Student: The site on this target, a DUF1636 domain-containing protein from Alphaproteobacteria, features a helix methionine that several nanobody side chains lean on.

The target sequence is: MTVFVCTTCRHPDDATDAQPRAGARLAAMLAQPREGVEVREVECLANCKRGPSVAMARPGGWSYVFGGLSPADAAAVLEGAQLLSGSADGLMPWRGRPEPLKRGLVARIPPLPGAPA

The starting nanobody is: DVQLVESGGGLVQPGGSLRLSCAYSGSSYRVAVVDWYRQAPGKERELVAGIYRRVSTYADSTNYADSVKGRFTISRDSAKNTVYLQMNSLKPEDTAVYYCNAMAVSYYRAGEYWGQGTQVTVSS

Predicted starting complex, target first:
């Protein structure tokens, strides 16, 4: 499964000229992912109004978009990715989900049509 | 938790050089982002240089404040758990307390940590 992290997002609590941006700092915190989780940097997920954002995608499963994150949420992001990766029904479980991934949920997207299990 | 210890500060003549070290420890954490900040008396703390791992290259990237570009170099020795700031062509305006800042992650949590600072004085 893959986690896409937006490297250009700012955090609303940061100085406007802070570098590297909060999204790039979050990506650095994710650079050694857990087993079964690939992390990829992207320049934009079109969610800059909600702060640092990630998208999680799994073949045969649901995809998720989260915003309102910070670099300090890196452990929560990795835990959420593992929950999605290990899920039998292709959904990220609500019970036991880290709080940043409950509060920050933007959307979930059904599995792609025509992709066999 | 992560512990940070700065060293290498001191008094130096203009045009001289110093190398600051930031040694970090914390057996369950990976230090992902290290920044050097400085604060001169009566001024706000400012970012000087940073080093962070890029996912796409699995290599460190660096950034510098405009006021130090070409004079300062940040580097990491992962085997020694230490980040260095090589400061060349020092000027009186570089006089400040220099602080190491690290962002680190473990299996269960992530956090931001500061050292206590080291004084750098550039004076003739």
């Amino acid at each position: 499964m893959t986690v896409f992290v937006c490297t250009t997002c700012r955090h609303p609590d940061d100085a406007t000229d802070a570098q590297p941006r909060a999204g790039a700092r979050l990506a650095a915190m994710l650079a050694q992912p857990r087993e079964g989780v690939e992390v990829r940097e992207v320049e934009c997920l079109a969610n800059c109004k909600r702060g640092p954002s990630v998208a999680m995608a799994r073949p045969g499963g649901w995809s998720y978009v989260f915003g309102g994150l910070s670099p300090a949420d890196a452990a929560a992001v990795l835990e959420g990715a593992q929950l999605l990766s290990g899920s039998a029904d292709g959904l990220m479980p609500w019970r036991g989900r880290p709080e940043p991934l409950k509060r920050g949920l933007v959307a979930r997207i059904p599995p792609l049509p025509g992709a066999p299990a | 938790d992560v512990q940070l210890v700065e060293s290498g500060g001191g008094l130096v003549q203009p045009g001289g050089s110093l190398r600051l070290s930031c040694a970090y420890s914390g057996s369950s954490y990976r230090v992902a982002v290290v920044d050097w900040y400085r604060q001169a008396p009566g001024k706000e703390r400012e970012l000087v240089a940073g080093i962070y791992r890029r996912v796409s290259t699995y290599a460190d990237s660096t950034n510098y404040a405009d006021s130090v570009k070409g004079r300062f170099t940040i580097s990491r020795d992962s085997a020694k758990n230490t980040v260095y700031l090589q400061m060349n062509s020092l000027k009186p305006e570089d006089t400040a307390v220099y602080y190491c800042n690290a962002m680190a992650v473990s299996y269960y949590r992530a956090g931001e940590y500061w050292g206590q600072g080291t004084q750098v004085t550039v004076s003739s």

What surrounds that methionine?

Tutor: It is target M29, on a helix with R25 and A28. Nearby lie the target's Q32 and R34 in a loop, E41 on a strand, and a second helix carrying A72 and A75. Numbering runs sequentially along each chain, with no antibody scheme. Every structure and outcome here is computed, judged at the predicted interface rather than measured.

Student: Binder Y108, in CDR3, grazes target R34 and A75. Is Y108F predicted to bind more strongly or more weakly than the starting design?

Tutor: Neither; it comes out equivalent and is not kept. Phenylalanine makes the same glancing contacts, so the hydroxyl seems dispensable.

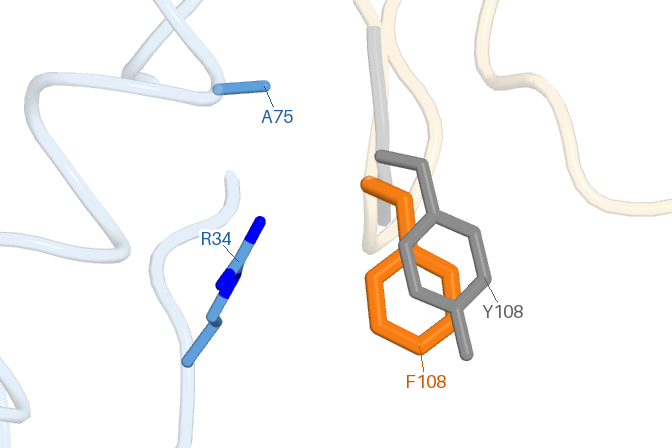
Y108F near target R34 and A75, with the old side chain gray, the new one orange and target residues blue. In every panel, a dashed line is a polar contact in that particular model; some don't hold up in repeat predictions, and the text doesn't count them.

Student: Binder V33, in CDR1, rests against target R25. Is V33G a predicted improvement or a regression?

Tutor: A large regression, with no reliable binding pose. Glycine removes the side chain and loosens the backbone, probably costing both packing and loop shape.

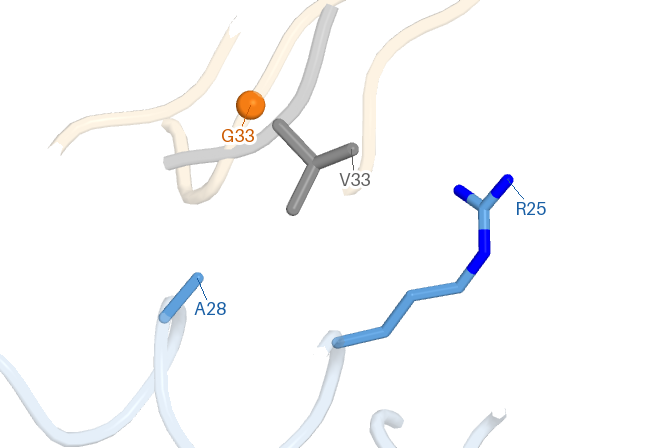
V33G laid onto the earlier design's pose, with target R25 and A28.

Student: Binder V105, in CDR3, touches target M29. Can V105I out-bind the starting design in the model?

Tutor: Yes, it can, and it becomes the best design so far. Isoleucine settles against target A74 and A75 instead. Its extra carbon probably helps it reach the second helix, whose alanines suit a nonpolar partner.

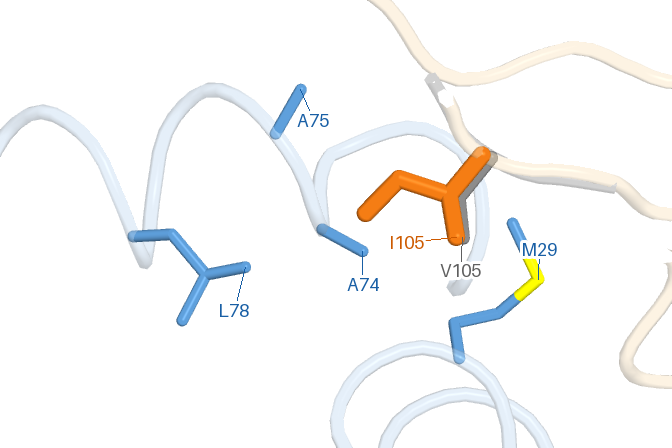
V105I with target M29, A74, A75 and L78.

Student: Binder Y107, also in CDR3, lies against target R34 and hydrogen-bonds to it through the backbone. Does Y107H disrupt the predicted association?

Tutor: No, association is essentially unaffected, and tyrosine stays. Histidine keeps both interactions, plausibly because the backbone bond needs no particular side chain and another flat ring can rest against arginine.

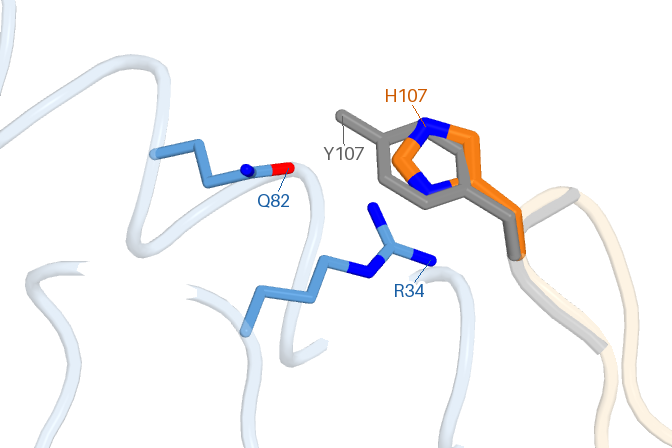
Y107H with target R34 and Q82.

Student: Binder R53, in CDR2, only brushes target A28 and A31. Does R53L reduce the predicted affinity?

Tutor: Yes, it seems to fall sharply, and no convincing pose emerges. Such light contacts don't explain that. The arginine may support the loop's shape.

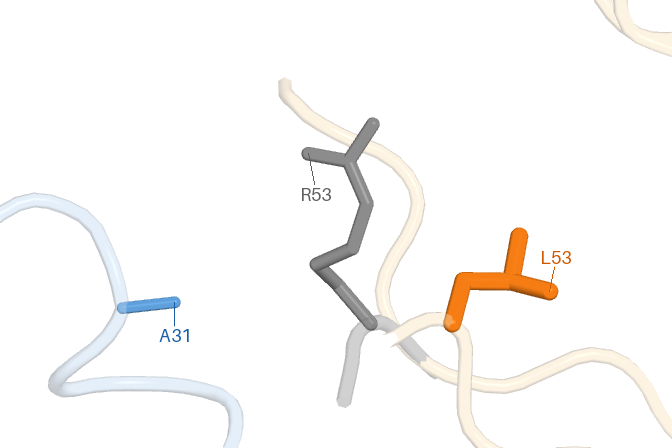
R53L with target A31.

Student: Binder A110, in CDR3, sits against target A72. Is the A110M mutant modelled as a stronger binder than the best design so far, or a weaker one?

Tutor: A far weaker one, without a dependable pose. The alanine lies close to the second helix, where there is probably no room for methionine.

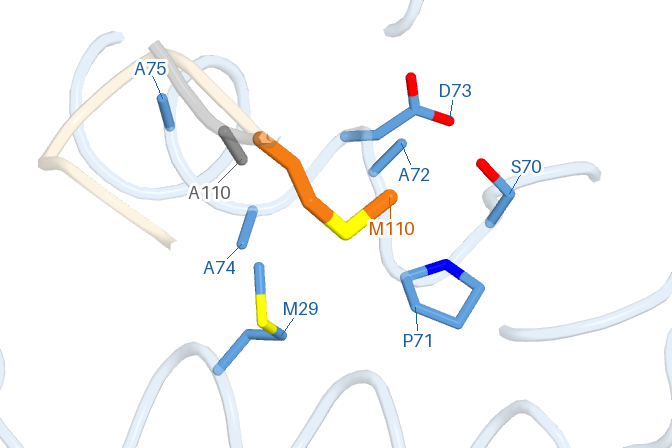
A110M laid onto the earlier design's pose, with target M29 and S70 through A75.

Student: Binder Y52, in CDR2, spans target P20 and A28. Is Y52V a step forward or back for predicted binding?

Tutor: A step back, so it is dropped. Valine touches P20 but not A28, and binder V55 loses target V39. Binder N63 and I105 pick up target Q19 and M29 respectively, but that apparently cannot offset a side chain too short to bridge the gap.

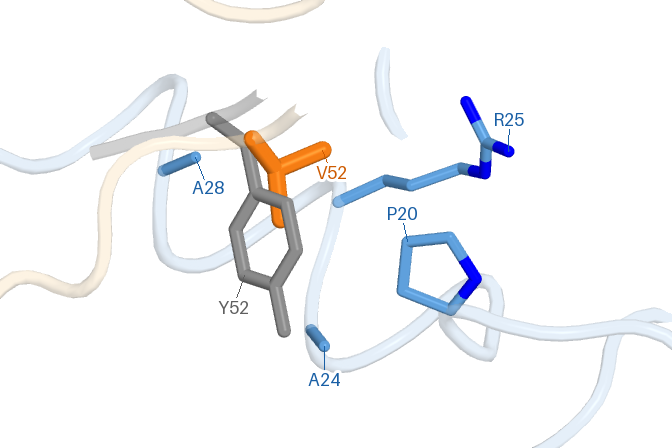
Y52V with target P20, A24, R25 and A28.

Student: Binder S106, in CDR3, just skims target R34. Can S106I beat the best design so far in the prediction?

Tutor: No, it falls short. Isoleucine finds no lasting target contact, although binder Y58 now meets target A31. The contacts offer little explanation; perhaps a branched, greasy residue suits this stretch of loop poorly.

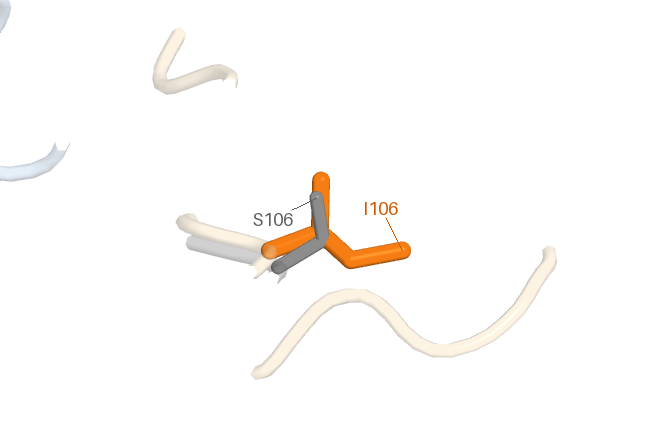
S106I, with no target residue close enough to be drawn.

Student: Binder A32, in CDR1, nestles against target A28 and M29, while binder Y58, in CDR2, has no consistent contact. Do A32N and Y58V together disrupt the modelled association?

Tutor: No, they promote it, and both are carried forward. N32 hydrogen-bonds to target Q32 and to the backbone of A28 and M29, taking over backbone bonds that binder R30 gives up. Binder V33 gains contact with M29, while V58 stays clear of the target. An amide suits the backbone groups at a helix end, but neither mutation can be credited alone.

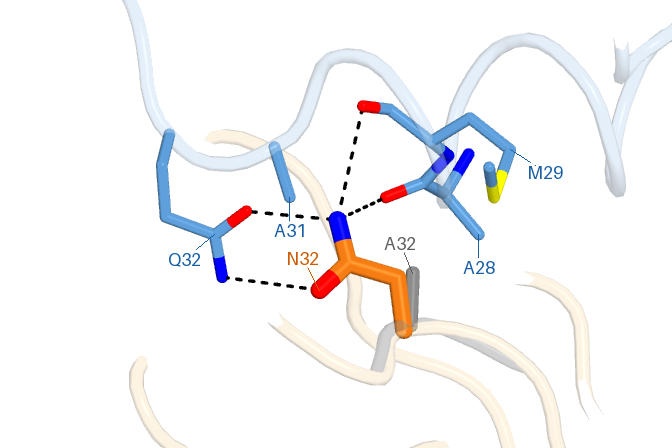
A32N with target A28, M29, A31 and Q32.

Student: With binder V33 now against target M29, does V33I lower the expected affinity?

Tutor: No, expected affinity rises, making this the best design so far. Isoleucine covers target R25, A28 and M29. Together with the glycine result, that suggests this helix face rewards nonpolar bulk.

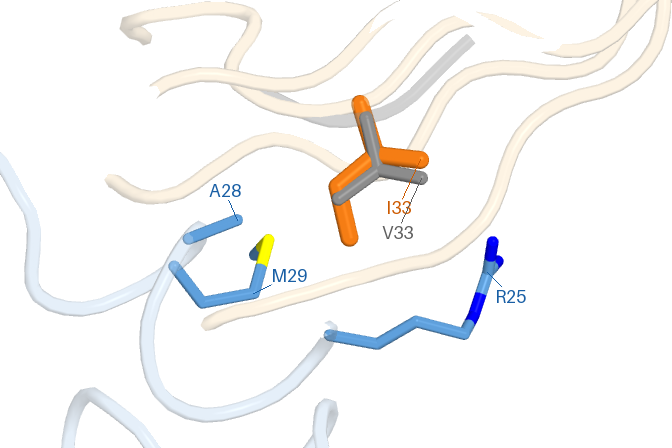
V33I with target R25, A28 and M29.

Student: Back at binder A110, beside target A72, does A110K make a stronger or a weaker predicted binder?

Tutor: A much weaker one, with no trustworthy pose. Lysine brings a charge, but neutral methionine fares as badly, so size is the likelier shared problem.

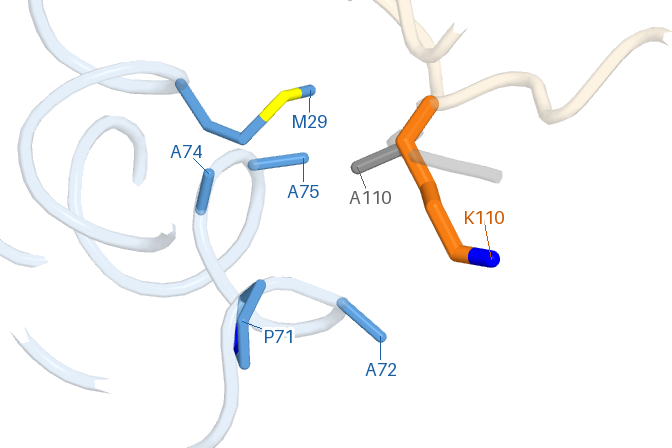
A110K laid onto the earlier design's pose, with target M29, P71, A72, A74 and A75.

Student: Binder S28, in CDR1, makes no regular contact with the target. Is S28G a computed improvement or a regression?

Tutor: Neither; it performs on par, and serine stays. Glycine makes no steady contact either, so the position probably contributes little.

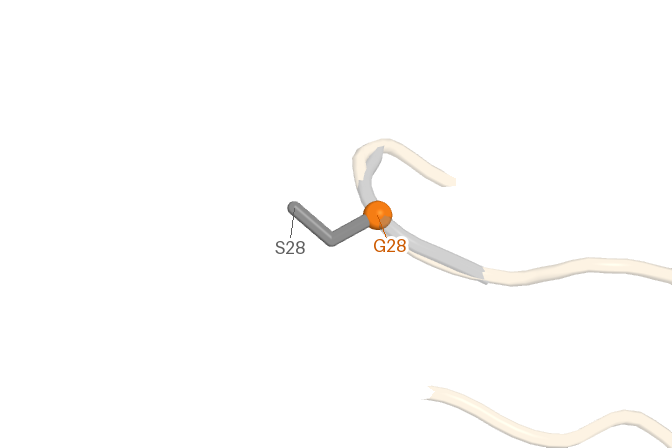
S28G, with no target residue near enough to be drawn.

Student: Binder R53 now lightly touches target A28, A31 and Q32. Can R53W out-bind the best design so far in the model?

Tutor: No, it falls far short and yields no credible pose. Both hydrophobic replacements fare badly, so arginine's charge or polar tip may matter, though the contacts don't show how.

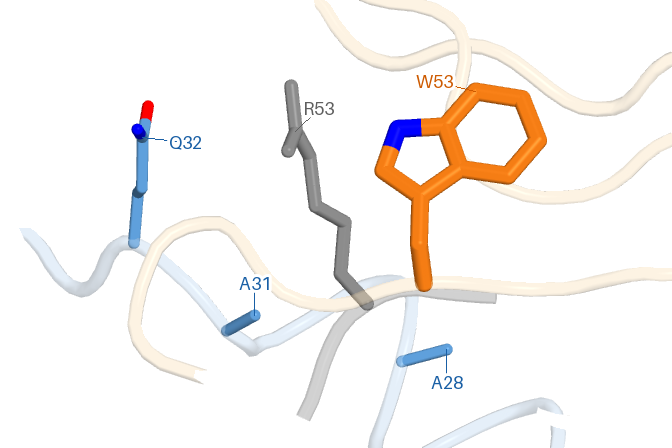
R53W with target A28, A31 and Q32.

Student: Binder N32 touches target M29 and hydrogen-bonds to Q32 and the backbone of A28 and M29. Does N32M disrupt the predicted association?

Tutor: No, association is about the same, and asparagine remains. Methionine gives up those bonds but lies against target M29 and A31. Binder V55 gains A31, and binder I105 replaces binder R30 against target Q32. Packing can apparently stand in for hydrogen bonding here.

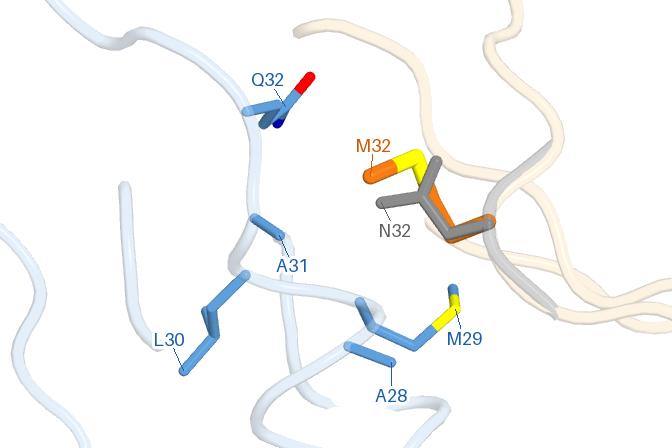
N32M with target A28, M29, L30, A31 and Q32.

Student: Binder Y52 still spans target P20 and A28, and binder Y107 holds target R34 while also hydrogen-bonding to Q82. Do Y52L and Y107W together reduce the predicted affinity?

Tutor: No, it seems steady, and the pair is not adopted. Leucine touches target P20, R25 and A28, a reach valine lacks. Tryptophan keeps both R34 interactions and rests against Q82 rather than bonding to it. Binder V55 loses its backbone bond to target E41. Each mutation may be tolerated, or their effects may cancel.

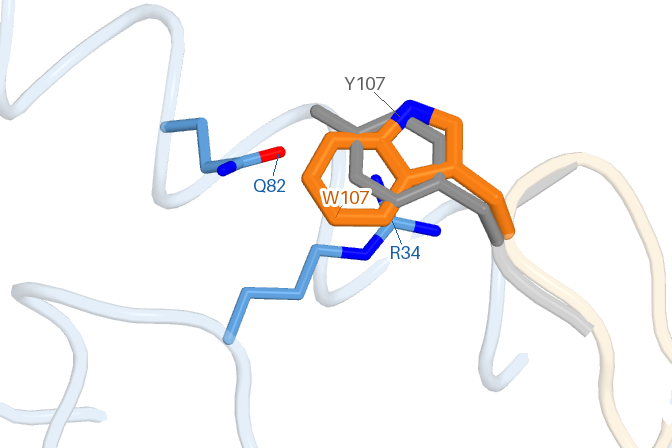
Y107W with target R34 and Q82.

Student: Which design comes out best overall?

Tutor: The one carrying A32N, V33I, Y58V and V105I. It is predicted to bind far better than the start, with a confidently modelled interface.

Its sequence is: DVQLVESGGGLVQPGGSLRLSCAYSGSSYRVNIVDWYRQAPGKERELVAGIYRRVSTVADSTNYADSVKGRFTISRDSAKNTVYLQMNSLKPEDTAVYYCNAMAISYYRAGEYWGQGTQVTVSS

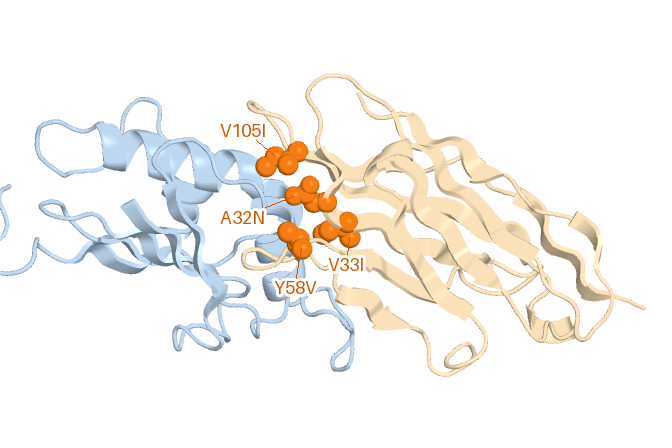
The whole final complex, target pale blue and binder pale orange, with side chains that differ from the start as orange spheres.

Student: So what does this target want from a binder?

Tutor: The predictions favor nonpolar coverage of its two helices. Isoleucine at binder 33 covers target R25, A28 and M29, and isoleucine at binder 105 reaches target A74 and A75, with binder M103 alongside. Binder 32 can meet the helix end with asparagine's hydrogen bonds or methionine's packing. Binder 52 seems to need enough length to span target P20 and A28, and binder 107 accepts several rings against target R34.

Salt bridges from binder D35 to target R25 and binder R54 to target E41 appear in both the starting and final designs, as does binder V55's backbone bond to E41, though no mutant changes those residues.

On the binder, the predictions favor keeping arginine at 53, alanine at 110 and serine at 106. They argue against glycine at 33, valine at 52, hydrophobic replacements at 53, isoleucine at 106 and long side chains at 110.